The target was the Regulator of ribonuclease activity B domain-containing protein from Pseudomonadota.

Target sequence: MAILRNGIKHPTMLNESSVVNMNRDYSQFPDDASGDALWHMVQQGDDLSKIRDVEFIVAFPTENEALKFGEILLYNRQKILLCDNPESEAYPYEIAVTVTMSPNYQEITEYENLLLHHASELNGRNDGWACSTEQA

Starting minibinder sequence: RSLLSRLAPFSFDLKPKDELTYDFSVYTEKSGKIPFKIIVVPGGVIISVPRKGLTEEDVEEIAKQVEEFIKKYKQ

All structures and outcomes described here were predicted computationally, and none was tested by experiment.

The first variant carried Val49Leu in the binder's third strand, where valine rested against target Leu81 and formed backbone hydrogen bonds with target Leu82 and Asp84. The prediction showed no real difference, and the starting design remained the current lead. Leucine kept the Leu81 and Leu82 contacts, but neither it nor binder Arg51 retained a backbone bond to Asp84. The site apparently accepted a larger aliphatic side chain without profiting from it.

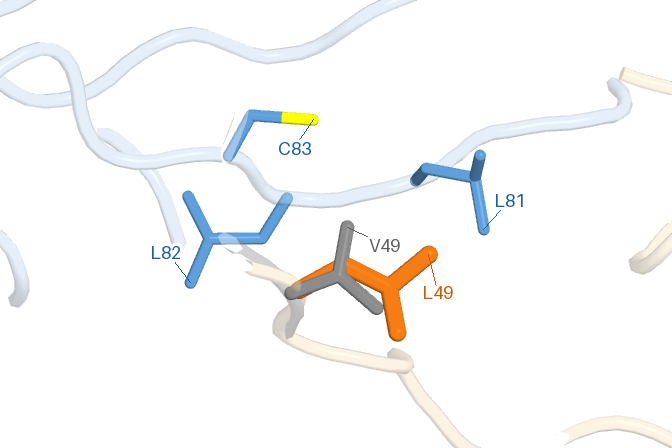
Val49Leu beside target Leu81, Leu82 and Cys83, with the old side chain in gray, the new one in orange and target residues in blue. Here and below, any dashes link polar atoms that lie close in one sampled model; some don't hold up in repeat predictions, and the text doesn't count them.

Ile39Ser and Ser48Asp were introduced together. Binder Ile39, in the second strand, had lain against target Leu67, and binder Ser48, in the third, against target Leu82. The predicted effect on affinity was strongly detrimental. The binder could no longer be placed reliably on the target. Removing a hydrophobic side chain and setting a charge beside leucine were both plausible causes, but their effects could not be separated.

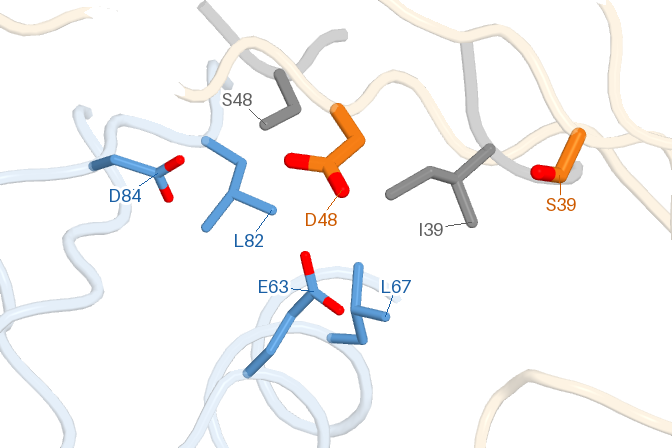
Ile39Ser and Ser48Asp superimposed on the earlier pose, with target Glu63, Leu67, Leu82 and Asp84.

Ile46Glu altered a third-strand residue that sat among target Leu67, Gly70, Leu74 and Ile80. This variant was predicted to perform far worse than the current lead. No dependable binding arrangement emerged, probably because a carboxylate would have had to shed its water in a hydrophobic pocket that offered no compensating charge.

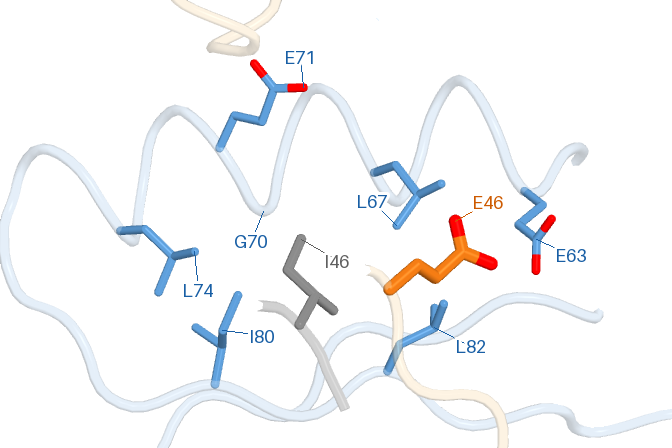
Ile46Glu superimposed on the earlier pose, among target residues including Leu67, Gly70, Leu74 and Ile80.

Lys17Arg exchanged a binder loop lysine that leaned on target Leu67. The computed result was essentially unchanged, and the swap was not kept. Arginine made no persistent contact with the target, which suggested that the lysine's contact had contributed little.

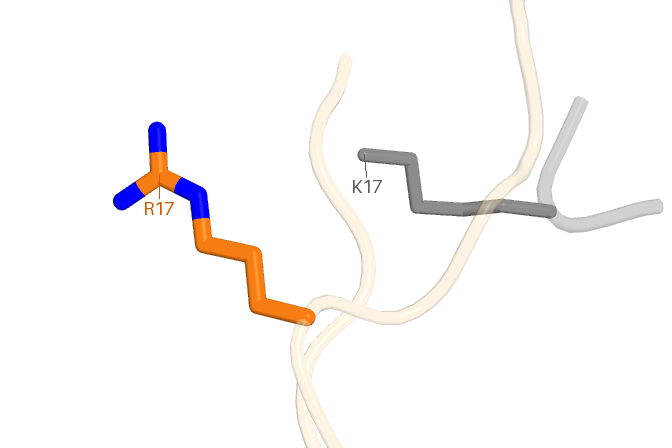
Lys17Arg, with the earlier binder superimposed on the new pose and no target residue near enough to show.

Gly44Leu added a side chain to a binder loop position that had only grazed target Leu74. The expected effect on affinity was severely detrimental. The complex had no well-defined arrangement from which to read contacts. Leucine may have crowded the interface, or the loop may have needed a backbone conformation that glycine adopts more readily than other residues.

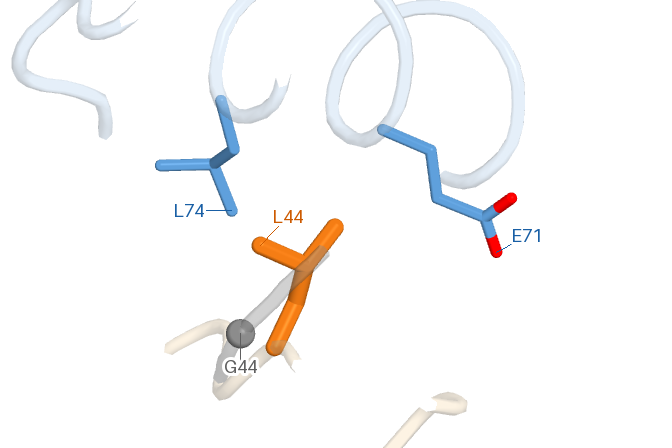
Gly44Leu with target Glu71 and Leu74.

Ile47Val shortened a third-strand residue that touched target Leu81 and was hydrogen bonded, backbone to backbone, with target Leu82. In the prediction, this variant performed better than the current lead and replaced it. Valine preserved both interactions, so the contacts did not explain the gain. It retained the beta branching that suits a strand, and its smaller size may have allowed an easier fit against Leu81.

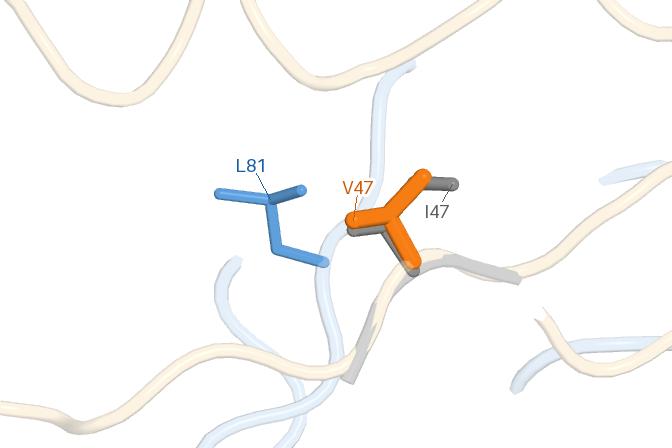
Ile47Val beside target Leu81.

Ser11Trp and Pro50Asn were then made on the Val47 background. Binder Ser11, in the first helix, had no stable target contact, while binder Pro50, in the third strand, brushed target Asp84. The pair was predicted to be worse. Tryptophan reached target Arg77 and Lys79, but asparagine made no lasting contact, and the salt bridges from binder Arg51 to target Glu94 and from binder Lys52 to target Glu87 disappeared. Proline may have held its basic neighbors in position, although a penalty from the bulky tryptophan could not be excluded.

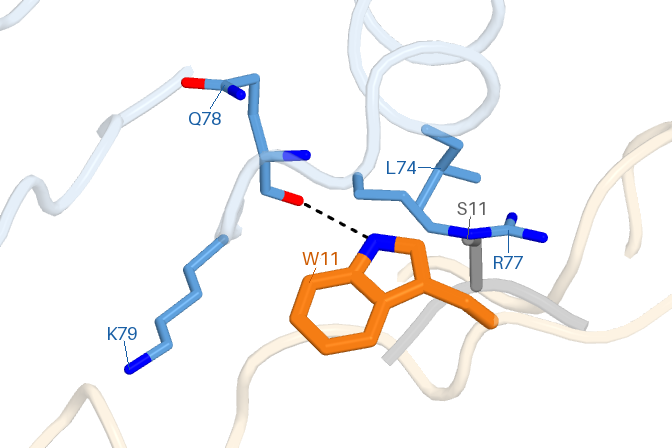
Ser11Trp with target Leu74, Arg77, Gln78 and Lys79.

Pro9Val and Phe12Leu changed the binder's first helix and the loop after it, at positions that had not consistently touched the target. Their modelled effect on affinity was beneficial, and both joined Val47 in the current lead. Binder Leu12 settled against target Leu74 and Arg77, while binder Val9 skimmed target Lys79. Binder Ser2 gained a hydrogen bond to target Glu55, and binder Leu4 and Ser11 met target Cys83 and Lys79, respectively, although binder Ile46 lost target Leu67. The helix seemed to have engaged the target more fully. Removing proline could have regularized it, or leucine could have fitted where phenylalanine did not, but neither swap was tested alone.

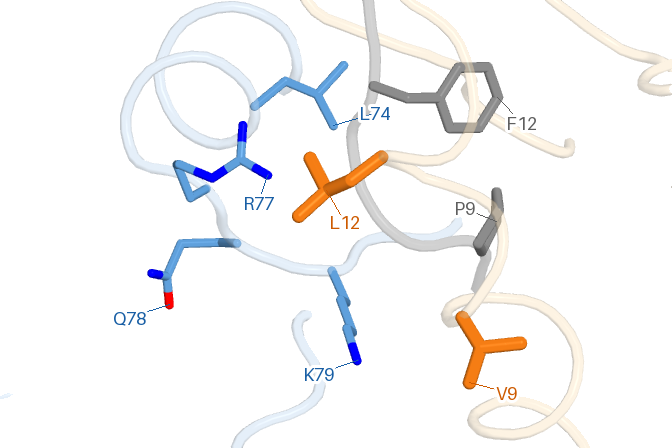
Phe12Leu and Pro9Val near target Leu74, Arg77, Gln78 and Lys79, with the earlier binder superimposed on the new pose.

Val45Ile enlarged a third-strand residue in marginal contact with target Leu74. The variant was predicted to outperform the current lead, and the swap was carried forward with the earlier three. Isoleucine still touched Leu74 only lightly. The hydrogen bond from binder Ser2 to target Glu55 was lost, but so were the close approaches of like charges between binder Lys15 and target Arg77 and between binder Glu19 and target Glu71. The benefit may therefore have come indirectly, through a small adjustment that eased repulsion.

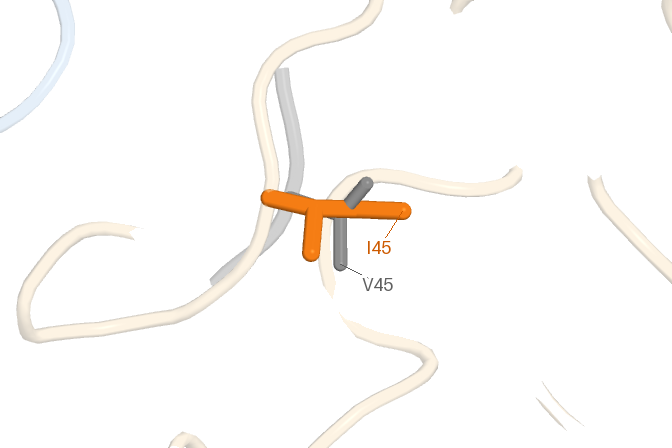
Val45Ile, with no target residue close enough to be drawn.

Thr21Val and Thr28Asn both lay in the binder's first strand, where neither threonine had a regular partner on the target. No difference was predicted, and the current lead stood. The new residues also stayed off the interface, but contacts along the first helix were redistributed. Binder Val9 gained a backbone hydrogen bond with target Ile80, and binder Phe10 met target Gln78 and Lys79, whereas binder Leu4 left target Leu81 and Cys83 and binder Ser5 left target Thr98. These gains and losses may have roughly cancelled.

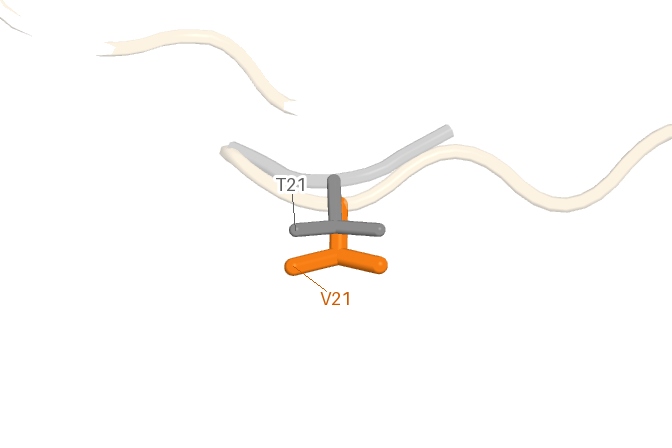
Thr21Val, with no target residue within drawing range.

Glu19Pro replaced a binder loop residue that had no sustained target contact in the current lead. The computed effect on affinity was detrimental. Proline made no such contact either. Although binder Phe10 gained target Lys79, binder Leu4 and Leu12 lost target Cys83 and Leu74, respectively, and binder Ser11 lost a hydrogen bond to the backbone of target Ile80. Restricting the loop may have disturbed the seating of the helix that preceded it.

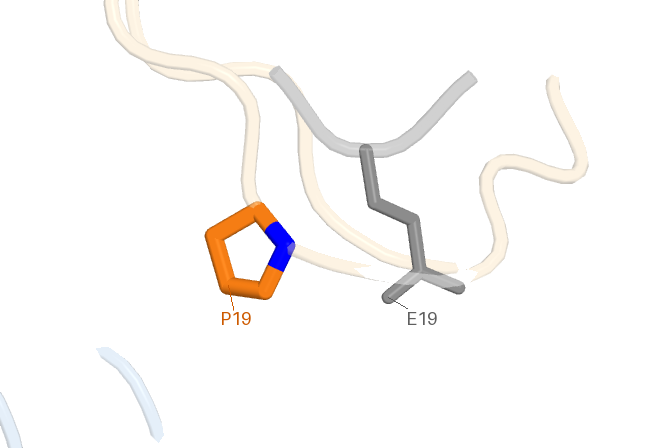
Glu19Pro, with no target residue near enough to appear.

Leu7His changed a first-helix residue that lay against target Leu81. Against the target, this variant was predicted to fare far worse than the current lead. Histidine did not maintain the contact. Binder Leu4 also parted from target Cys83, and binder Ala8 and Ser11 lost their interactions with target Ile80, while binder Val9 gained packing against target Lys79. Leucine probably served as a hydrophobic anchor for the helix, a role for which the more polar imidazole ring was poorly suited.

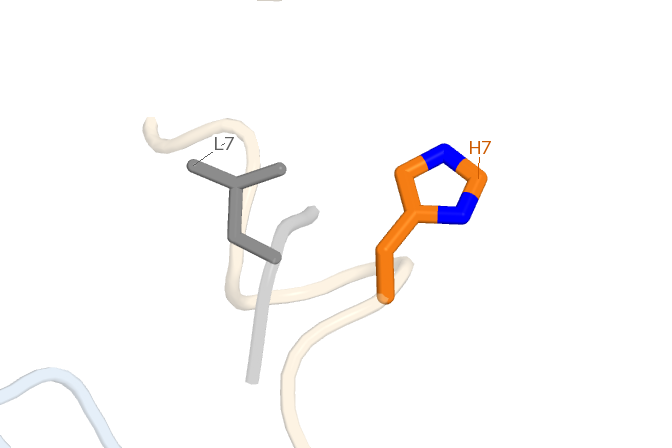
Leu7His, with the earlier binder overlaid on the new pose and no target residue in drawing range.

Ala8Val affected the next residue of the helix, where alanine nestled against target Lys79 and Ile80. The prediction was for weaker binding. Valine kept both contacts and binder Phe10 reached Lys79, but binder Leu4 and Ser5 lost target Cys83 and Thr98, respectively, and the bond from binder Ser11 to the Ile80 backbone broke. The branched side chain may have propped the helix away from the surface, and valine also favors helices less than alanine does.

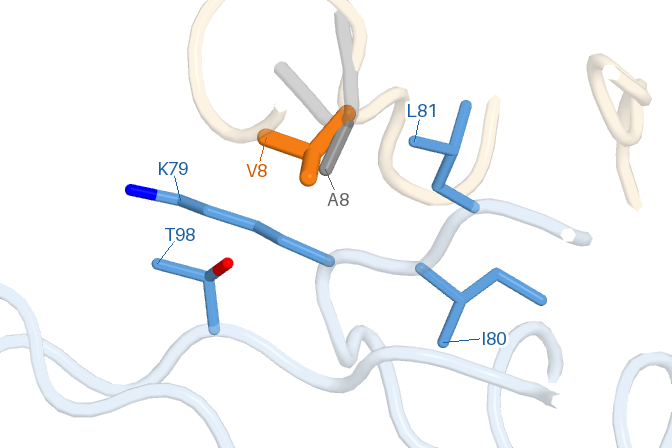
Ala8Val with target Lys79, Ile80, Leu81 and Thr98.

Ala8Leu was combined with Leu12Gly, replacing both the alanine next to target Lys79 and Ile80 and the leucine on target Leu74 and Arg77. The predicted effect on affinity was highly detrimental. Binder Leu8 kept the alanine's partners and added target Thr98, whereas Gly12 held no contact. The same interactions of binder Leu4, Ser5 and Ser11 were lost as with Ala8Val. Because leucine suits helices well, that shared pattern pointed to limited room at position 8. Removing the Leu12 side chain may have added to the penalty, but its share was not isolated.

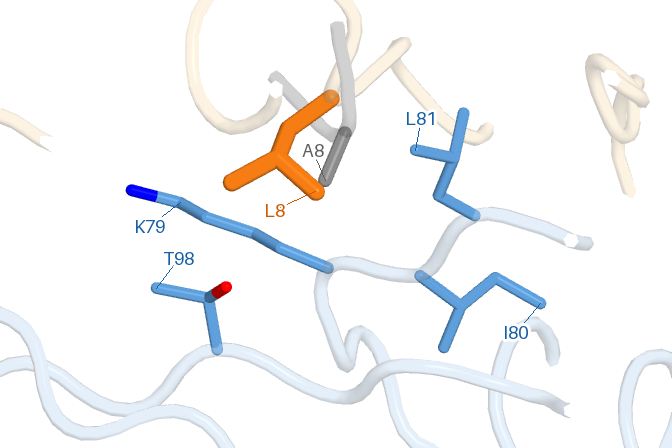
Ala8Leu with target Lys79, Ile80, Leu81 and Thr98.

Thr28Asn was next examined alone, at a first-strand position that lacked a stable target contact. The variant was predicted to perform on par with the current lead and was not adopted. Asparagine likewise found no partner. As in the earlier pairing with Thr21Val, binder Leu4 and Ser5 lost their packing, while binder Val9 bonded to the backbone of target Ile80 and binder Phe10 met target Lys79. Binder Ser11 also reached target Leu74. The helix appeared to have alternative seatings of similar merit.

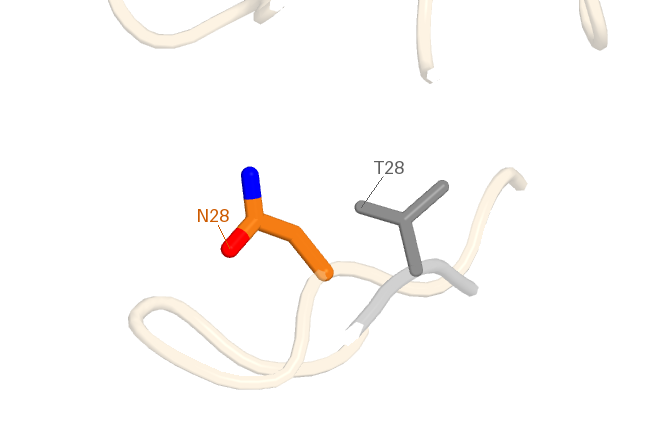
Thr28Asn, with no target residue close enough to show.

Pro35Lys replaced a second-strand proline that did not steadily engage the target. The variant came out worse in the prediction. Lysine formed no lasting contact, and binder Leu12 lost its packing against target Leu74. An indirect effect through the binder's fold was possible, but the contacts did not reveal how it would arise.

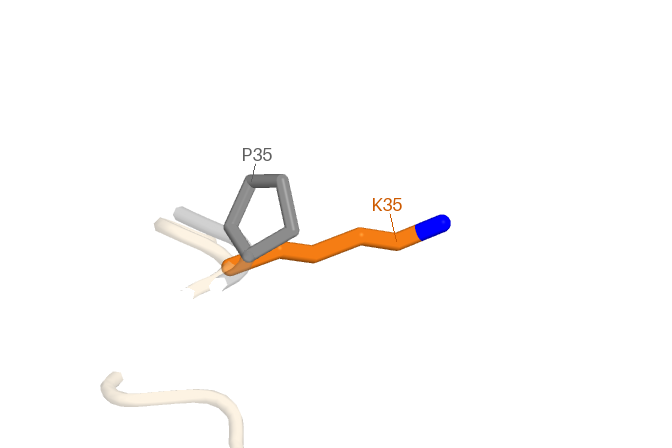
Pro35Lys, with no target residue near enough to be drawn.

Lys71Glu reversed a charge in the binder's second helix, at a position without persistent target contact. The expected effect on affinity was detrimental. The new glutamate remained off the interface, but binder Glu19 again came close to target Glu71. Repulsion there, or a more negative binder facing a site with several acidic residues, could have accounted for the decline.

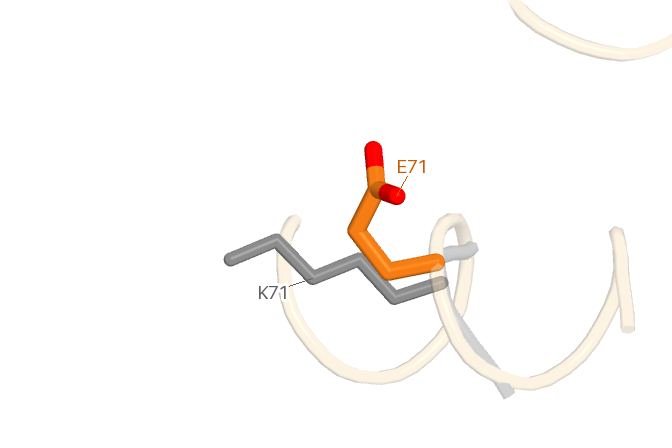
Binder Lys71Glu, with no target residue within drawing distance.

The best design overall was thus the one obtained with Val45Ile, which also carried Ile47Val, Pro9Val and Phe12Leu. It was predicted to bind far better than the starting design, and its interface was modelled with confidence.

Final sequence: RSLLSRLAVFSLDLKPKDELTYDFSVYTEKSGKIPFKIIVVPGGIIVSVPRKGLTEEDVEEIAKQVEEFIKKYKQ

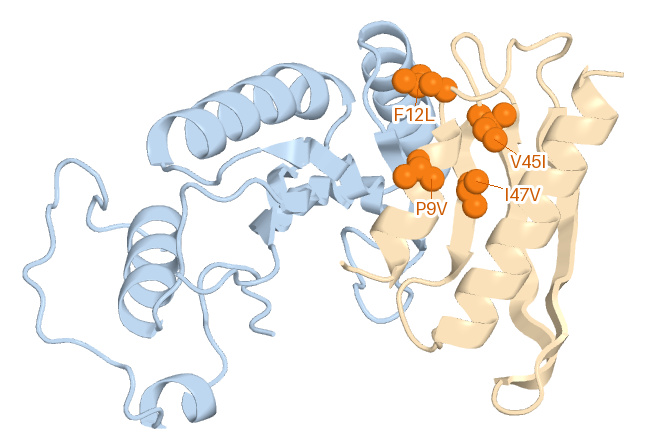
The final complex, with the target in pale blue, the binder in pale orange and the side chains that differ from the start as orange spheres.

Taken together, the predictions favored a binder that paired a strand with the target's strand at Leu82 and Asp84 and covered the adjoining hydrophobic surface. Binder Val47 and Val49 supplied backbone hydrogen bonds while resting on target Leu81, and valine was large enough at both positions. The favored design filled the pocket formed by target Gly70, Leu74, Ile80 and Leu82 with the hydrophobic binder Ile46, placed isoleucine beside it at position 45, and covered target Leu67 with binder Ile39. Around this core, binder Arg1, Lys37, Arg51 and Lys52 formed salt bridges with target Asp53, Glu63, Glu94 and Glu87, respectively, although none of these basic residues was varied directly.

The binder's first helix and the following loop provided the rest of the main contact surface. Here the predictions favored a hydrophobic Leu7 on target Leu81, a small Ala8 against target Lys79 and Ile80, a Ser11 able to bond to the Ile80 backbone, and Val9 together with an aliphatic Leu12 on target Leu74 and Arg77. They disfavored acidic residues at binder positions 46 and 71, histidine at 7, added bulk at 8 or 44, proline at 19 and lysine in place of Pro35, as well as the pairs Ile39Ser with Ser48Asp and Ser11Trp with Pro50Asn. Modest adjustments among nonpolar side chains gave the predicted gains, and even positions away from the interface could not be assumed free to change.